# Side-chain swaps in a minibinder against a fungal LysM protein

The target was a LysM domain-containing protein from Dothideomycetes, possibly represented here by only one domain. All structures and outcomes below were predicted by computation, and none was tested at the bench.

Target sequence: MVASKSFVAASSILALAFAAPVTRPLPIPARSLVERATYAVFGGDGSTGAGWPKQGDWMDFESLWKLNEPTISASCSQFNQANNSPDETAAIKAGIEAASSSSGVPKEFLLAVMMQESKGCVRVPTTNYGVRNPGLFQDHDGKATCNEGGVQNPCPKDTITTMIMEGAGVGNDFGLKQTIELSKASDVSKYYKGARIFNSGSLPAGGNLGGGVATHCYASDIANRLIGWASDSTSCSEGAIGGMTSSQGFTSNAGNSNGNTENKPTPTTTPTPSATPTTEAPKSTFTPIGHQEGNGNGQQQQGAAKGEANPSAPKAQGVSATCKGYYTVKSGDTCDAVESANGVSKGTLSKLNGGLNNDCTNLWLGYAYCISA

Starting 67-residue binder: MTFKDLTYEEKLEVIRLYVYASKQMHLALTELFPELSEEEKNKIVKEGLEEYVEMLIEQIKEEKEAE

The predicted pose of the binder on its target:
Amino acid sequence: MVASKSFVAASSILALAFAAPVTRPLPIPARSLVERATYAVFGGDGSTGAGWPKQGDWMDFESLWKLNEPTISASCSQFNQANNSPDETAAIKAGIEAASSSSGVPKEFLLAVMMQESKGCVRVPTTNYGVRNPGLFQDHDGKATCNEGGVQNPCPKDTITTMIMEGAGVGNDFGLKQTIELSKASDVSKYYKGARIFNSGSLPAGGNLGGGVATHCYASDIANRLIGWASDSTSCSEGAIGGMTSSQGFTSNAGNSNGNTENKPTPTTTPTPSATPTTEAPKSTFTPIGHQEGNGNGQQQQGAAKGEANPSAPKAQGVSATCKGYYTVKSGDTCDAVESANGVSKGTLSKLNGGLNNDCTNLWLGYAYCISA
Amino acid sequence: MTFKDLTYEEKLEVIRLYVYASKQMHLALTELFPELSEEEKNKIVKEGLEEYVEMLIEQIKEEKEAE
Repeated sequence: MVASKSFVAASSILALAFAAPVTRPLPIPARSLVERATYAVFGGDGSTGAGWPKQGDWMDFESLWKLNEPTISASCSQFNQANNSPDETAAIKAGIEAASSSSGVPKEFLLAVMMQESKGCVRVPTTNYGVRNPGLFQDHDGKATCNEGGVQNPCPKDTITTMIMEGAGVGNDFGLKQTIELSKASDVSKYYKGARIFNSGSLPAGGNLGGGVATHCYASDIANRLIGWASDSTSCSEGAIGGMTSSQGFTSNAGNSNGNTENKPTPTTTPTPSATPTTEAPKSTFTPIGHQEGNGNGQQQQGAAKGEANPSAPKAQGVSATCKGYYTVKSGDTCDAVESANGVSKGTLSKLNGGLNNDCTNLWLGYAYCISA
Repeated sequence: MTFKDLTYEEKLEVIRLYVYASKQMHLALTELFPELSEEEKNKIVKEGLEEYVEMLIEQIKEEKEAE
């Protein structure tokens, strides 16, 4: 009986309250001004000739920040850690701006790599592969972290800034500034190549950024983040991207109709059509080991001399000076199995690789051994 | 010759190869010896990388002398 009267009065008040507050205009859409939800698969060498985005296709930093900020604020749950506070999130943005200013690395690129490595969680655990990879960028041999042997909450602003500086290559010898330099490229591909080197320490022979031993989709993911991909939905296949020499699902067409194939001038990179890249480091008197020329993928054994002529992997100790073909040791290999699989006689590995003991007890995974001379 | 004697470009290339090798060795230990702790794997990788860096520097020295 009492409920009936309250129910009628509540209905009338609700109708009036709804009419008044909701008539105020809503702000500009809360999502970023530009939204790109669809993953494009970027194959090949990172050039615009292979269909990769030019730098003018990158979403501007403020739009990228707005697109990614919801993830940055919530990403620590994936590590079972407290999410970033508003102050920590603001410190990340300021840190990216400062690191870009100090390093010359574009802030859009810093944001994309940070999202790839940690999703912006300031309490991301340090990883270790014999050398520590700490912090927001998981950079090689960095110092700053808020999660190694003890979790810091809050993560100090100075620590957040230092994590980002180190990832950019300020205060660390192997950050994104350095890996962009190592790409040896002057066009936009320097960023996609730099990202690959940051992740794996290698550029694959033949120049395909999806090839070799690495996270194969890494450079494609970075390119997608730069043009506004911020979802977990990807069409990139780790097994397939290394076979792609060009890109699918992207048209460089800023300022024109959506999906229009208008003739945006592709930079006339005189192509490198058959550029399986060959080229390679110039012939200098210095040639570092593992510098790739040609195809460094040891899976291909095509009727030629046994093994790879120019492996991307580091060469084993005591490799024959006259070596013509290398094999990069994989998980589970033994000397007998490697010799058998490559059609070379028993004892060939010991003969051609002076650092390898006769009982093959020191066969090192991931090293290129001589199998034909 | 030691690492400190290398040019800037030579230092970057040694570090790049070090990054590549460390990841390959750690992957291998994880696959072949899943019973090893992360501390044990990291120690083995670190010791191997010390030898590897000495080898890289010696190869750079030999290439410079072969001019």

The starting design met the target mainly through the first of its two helices. Binder Leu12, Ile15, Arg16 and Val19 lay along a surface formed by target Gln178, Leu182, Phe174, His140 and Gly201. Hydrogen bonds linked binder Tyr8 to target Glu181, and binder Arg16 and Lys23 to the backbone of target Gly201 and Asn199, respectively. From the second helix, binder Asn42 and Val45 reached the target loop around Gly130.

## The face of the first helix

Round 1 combined V19L, H26V and N42Y. Binder Val19 had rested against target His140, Phe174 and Gly201, His26 against Tyr129, and Asn42 against Asn128 and Gly130, hydrogen-bonding to the latter's backbone. Introducing these swaps greatly decreased predicted affinity, and no reliable pose emerged. Leucine may have crowded the valine's site, although changes at the Tyr129 loop could equally have been responsible.

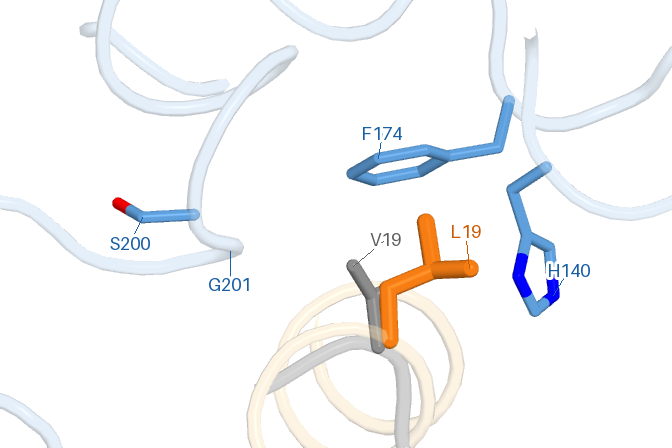
V19L overlaid on the earlier pose near His140, Phe174 and Gly201, with the old side chain gray, the new one orange and target residues blue. Here and below, any dashes link polar atoms that lie close in one sampled model; the text counts only contacts that most of the models share.

Round 2 paired L12A with L32H. Binder Leu12 had packed against target Gln178 and Leu182, whereas Leu32 had no stable contact. Compared with the running best, the variant showed a large loss of predicted affinity and could not be placed confidently. Alanine probably left too little hydrophobic surface to cover target Leu182.

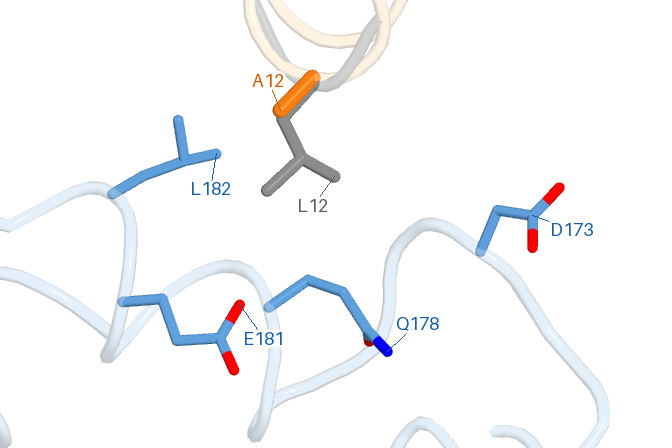
L12A overlaid on the earlier pose beside target Gln178, Glu181 and Leu182.

Round 3 made S22W, H26F and E51L. Binder Ser22 had grazed target Tyr129, His26 had leaned on that ring, and Glu51 had brushed Trp364. In the model, this mutant looked like a major step backward, with no dependable binding geometry. Tryptophan may have been too bulky for the space serine occupied.

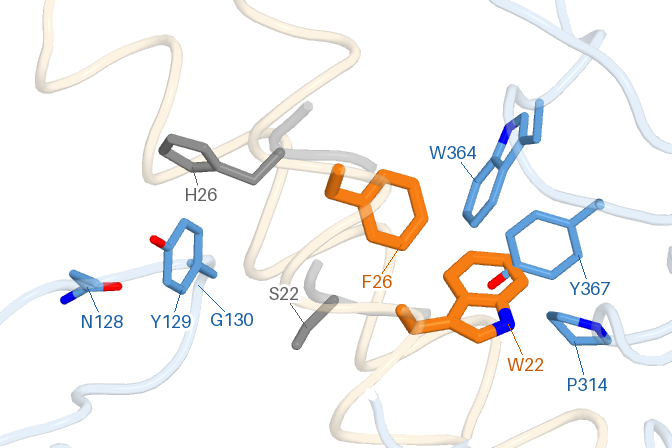
S22W and H26F overlaid on the earlier pose, with target Tyr129, Gly130 and Trp364.

Round 4 brought V19T, Y20L and L32E. Binder Val19 had sat against target His140, Phe174 and Gly201, and Tyr20 against Gly201 and Ser202, while Leu32 lacked a steady partner. This binder was predicted to bind far more loosely, and its placement was unresolved. Threonine keeps valine's shape but adds a hydroxyl, which may have been costly to bury beside target Phe174.

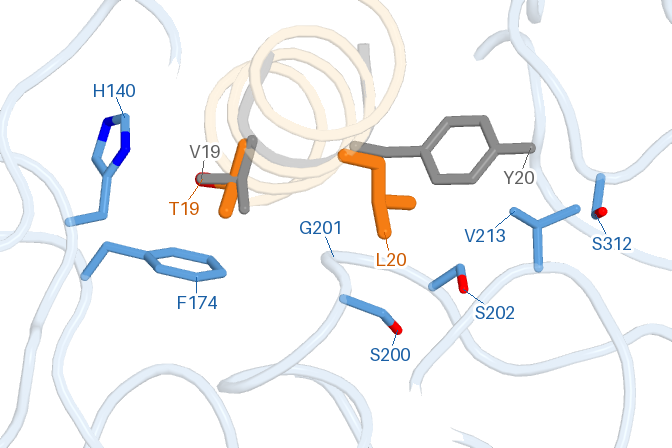
Y20L and V19T overlaid on the earlier pose near target Phe174, Gly201 and Ser202.

Round 5 comprised R16Y, M55N and E63K. Binder Arg16 had stretched across target Phe174, Leu182, Ile197 and Gly201, bonding to the Gly201 backbone. Met55 had no lasting contact, and Glu63 only skimmed target Phe286. Predicted affinity fell sharply, without a credible pose. A rigid tyrosine probably could not reproduce arginine's combination of a flexible, greasy stem and a hydrogen-bonding tip.

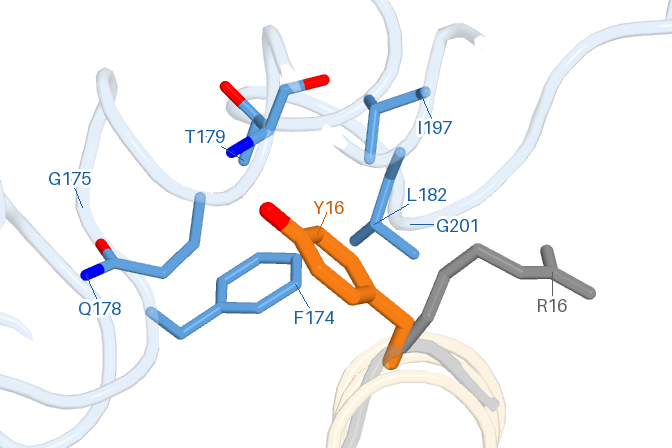
R16Y overlaid on the earlier pose among target Phe174, Leu182, Ile197 and Gly201.

Round 6 introduced L12M, L27E and E38K. Of the old binder residues, only Leu12 held steady contacts, with target Gln178 and Leu182. With these swaps, the complex was expected to form much less readily, and no convincing arrangement was found. Methionine is a mild substitute, so either the site preferred leucine's branched shape or the charge changes elsewhere did the damage.

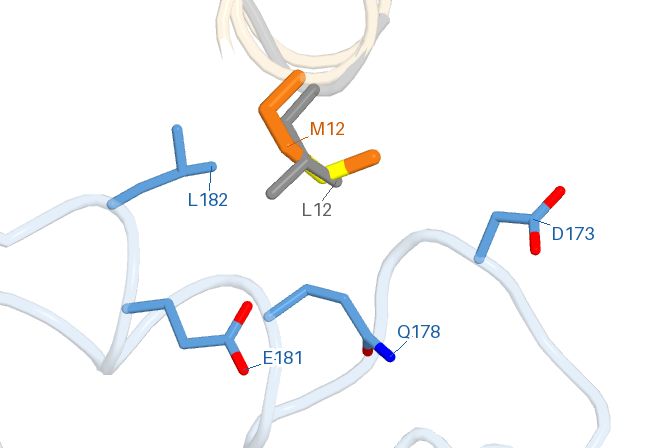
L12M overlaid on the earlier pose next to target Gln178 and Leu182.

## Around His140 and the Tyr129 loop

Round 7 combined Y18K, V19S and A28E. Binder Tyr18 had lain against target Val131 and His140, and Val19 against His140, Phe174 and Gly201; Ala28 made no regular contact. Introducing the set strongly decreased predicted affinity and left the pose uncertain. Serine may have stripped hydrophobic packing from position 19, though its effect was not isolated.

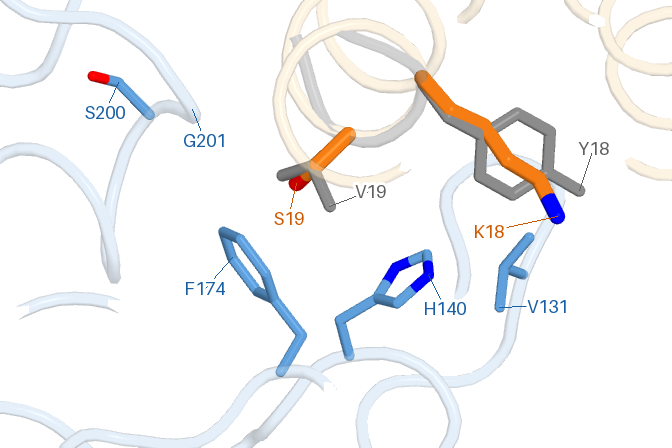
V19S and Y18K overlaid on the earlier pose near target Val131, His140 and Phe174.

Round 8 paired S22W with M25H. Binder Ser22 had lightly touched target Tyr129, and Met25 had nestled against Trp364 and Tyr367. Relative to the running best, the variant showed a steep loss of computed affinity and no trustworthy pose. Tryptophan at 22 had now accompanied two such losses, consistent with crowding, although the more polar histidine could also have contributed.

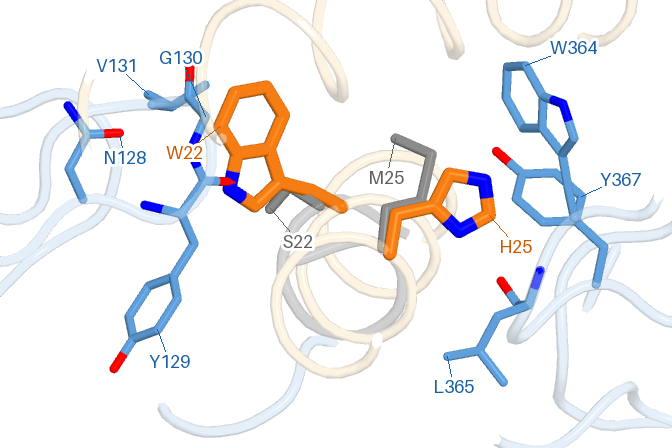
M25H and S22W overlaid on the earlier pose, with target Tyr129, Trp364 and Tyr367.

Round 9 made K4E, H26Y and L27I. Binder His26 had rested on target Tyr129, while Lys4 and Leu27 had no persistent contacts. The mutant looked like an improvement in the predictions and became the running best.

In a shifted pose, binder Tyr26 stayed on target Tyr129, Ile27 grazed Val213 and Phe286, and Glu4 remained unengaged. Binder Lys23 gained packing against target Ser200, while Arg16 left Ile197 and Asn42 stopped packing on Gly130. The larger ring at 26 may have paired better with target Tyr129. If so, the loss with phenylalanine in round 3 could reflect its companion swaps or its missing hydroxyl.

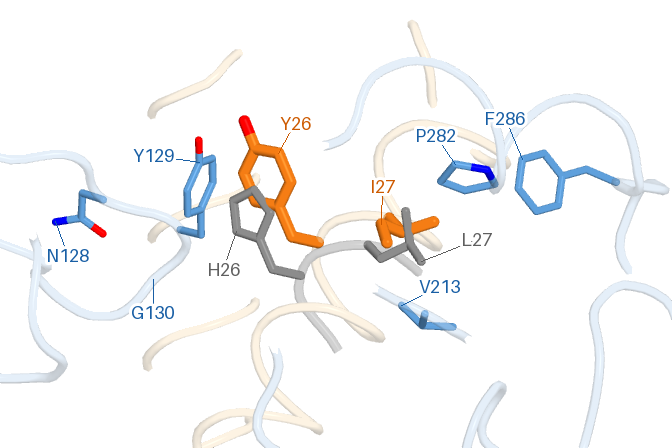
L27I and H26Y with target Tyr129, Val213 and Phe286.

Round 10 added Y18K, E50K and E63L to that design. Binder Tyr18 had contacted target Val131 and His140, whereas neither glutamate had a steady partner. The resulting binder was predicted to bind much more tightly, and all three swaps were carried forward.

Binder Lys18 kept the contact with target His140 but not Val131, and Lys50 and Leu63 made no stable contacts. As the pose moved, binder Val45 reached target Tyr129 and Lys46 reached Gly130, while Asn42 lost its backbone hydrogen bond. A slimmer residue at 18, or the overall shift toward positive charge, may have helped the binder resettle, but the contacts did not clearly explain so large a gain. The result did suggest that Y18K alone had not caused the loss in round 7.

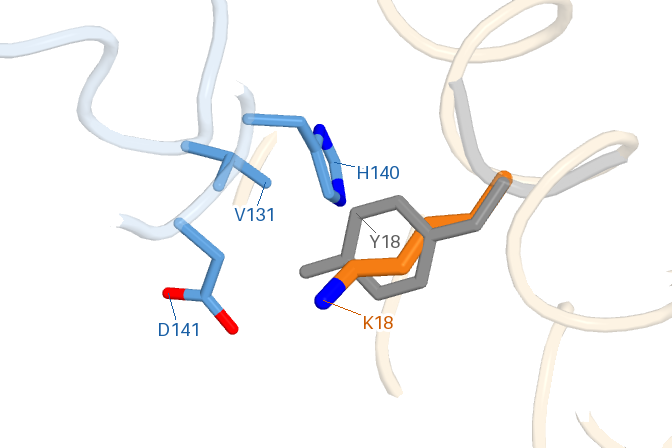
Y18K near target Val131, His140 and Asp141, with the old binder overlaid on the new pose.

## Along Gly201 and Ser202

Round 11 comprised Y20E, E31D and Y52R. Binder Tyr20 had covered target Gly201 and Ser202, while Glu31 and Tyr52 only brushed Pro282 and Ile289, respectively. Predicted affinity came out essentially flat, and the running best was retained.

Binder Glu20 preserved the tyrosine's contacts, but Asp31 and Arg52 had no steady partners. With a shift in pose, binder Lys18 formed a salt bridge to target Asp141 and Ser22 a hydrogen bond to the Tyr129 backbone. Any benefit may have been offset by the other swaps or by the cost of removing water from these polar groups.

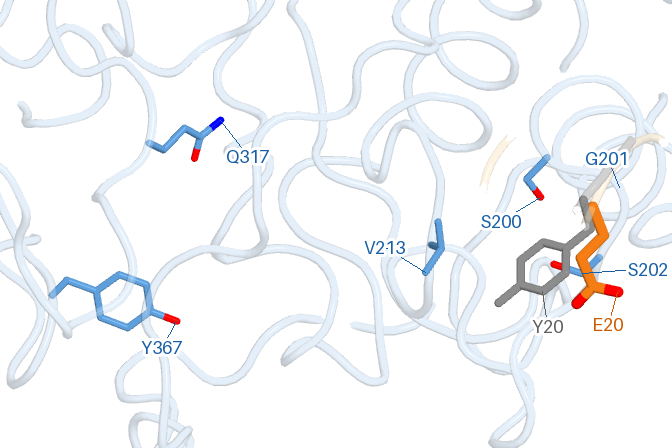
Y20E beside target Ser200, Gly201 and Ser202.

Round 12 brought V19S, Q24S and E51D. Binder Val19 had packed against target His140, Phe174 and Gly201, and Gln24 against Val213; Glu51 had no consistent contact. Once these swaps were made, the complex was predicted to form far less readily, and no firm pose remained. Every variant replacing Val19, whether with leucine, threonine or serine, had fared badly, suggesting a need for both its size and its nonpolar character.

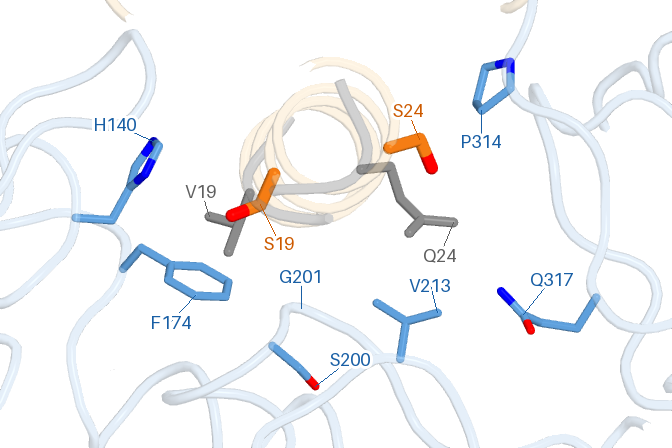
V19S and Q24S overlaid on the earlier pose, with target His140, Phe174 and Val213.

Round 13 combined L12F, I15P and Y20R. Binder Leu12 had touched target Gln178 and Leu182, Ile15 had touched Phe174, and Tyr20 had touched Gly201 and Ser202. Introducing them markedly decreased predicted affinity, leaving no well-defined complex. Proline, which lacks a backbone NH, probably disrupted the main binding helix and may have masked the other swaps' effects.

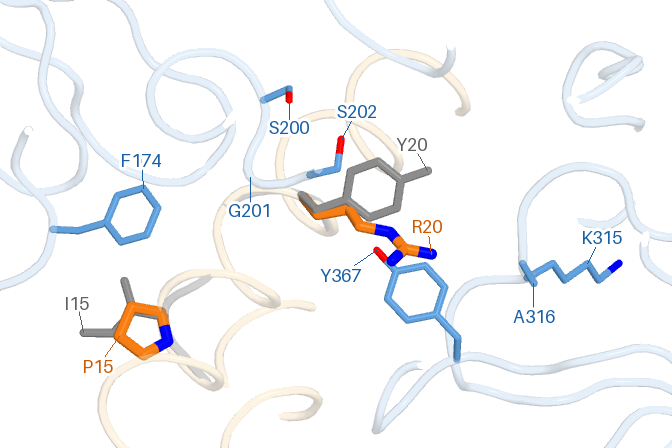
Y20R and I15P overlaid on the earlier pose near target Phe174, Gly201 and Ser202.

Round 14 paired Y20E with L32E. Binder Tyr20 had lain over target Gly201 and Ser202, and Leu32 had by then come to rest on Ser284. Compared with the running best, this binder showed a gain in predicted affinity, and both swaps were kept.

Binder Glu20 maintained the contacts at its position, while Glu32 let go of target Ser284. The pose shifted, and binder Ser22 hydrogen-bonded to the target Tyr129 backbone, as in round 11. Glutamate at 20 may therefore have favored this seating, although its different companions in the two rounds prevented crediting it alone. Both rounds also pointed away from L32E as the sole cause of the loss in round 4, since only this one carried it and the pose survived.

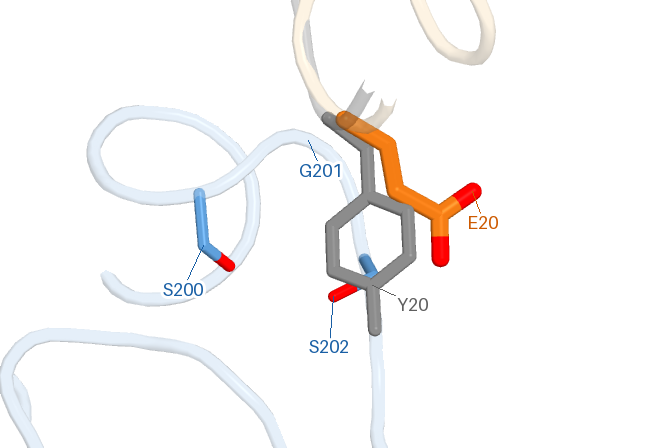
Y20E at target Ser200, Gly201 and Ser202, with the old binder overlaid on the new pose.

## The interface as a whole

The round 14 design was the best overall, with a confidently modelled interface and far higher predicted affinity than the start. It carried K4E, Y18K, Y20E, H26Y, L27I, L32E, E50K and E63L.

Final binder: MTFEDLTYEEKLEVIRLKVEASKQMYIALTEEFPELSEEEKNKIVKEGLKEYVEMLIEQIKELKEAE

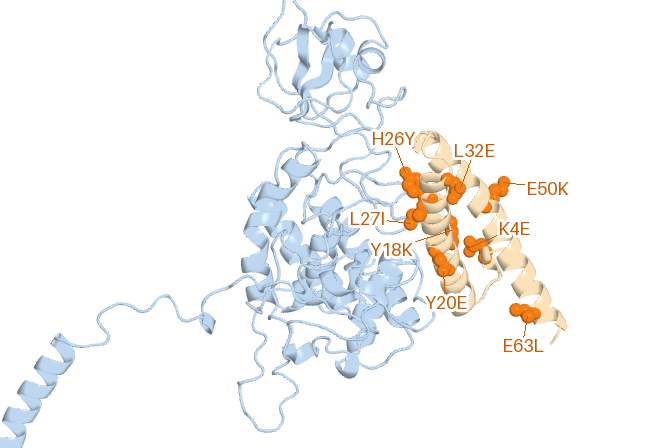
The final complex, with the target pale blue, the binder pale orange and side chains that differ from the start as orange spheres.

Because swaps always came in groups, individual preferences remained inferences. The predictions favored an unbroken first helix with binder Leu12 on target Leu182, Ile15 and compact, nonpolar Val19 on Phe174, and Arg16 packing there while bonding to the Gly201 backbone. Binder Tyr8 and Lys23 supplied hydrogen bonds to target Glu181 and the Asn199 backbone. Around this core, the favored binder residues were lysine at 18 against target His140, glutamate at 20 over Gly201 and Ser202, isoleucine at 27 against Phe286, and a small serine at 22 with tyrosine at 26 against Tyr129. Binder Val45, Lys46 and Leu49 supported the target's Gly130 loop from the second helix. The predictions argued against replacing binder Leu12, Arg16 or Val19, putting tryptophan at 22, or placing proline in the binding helix.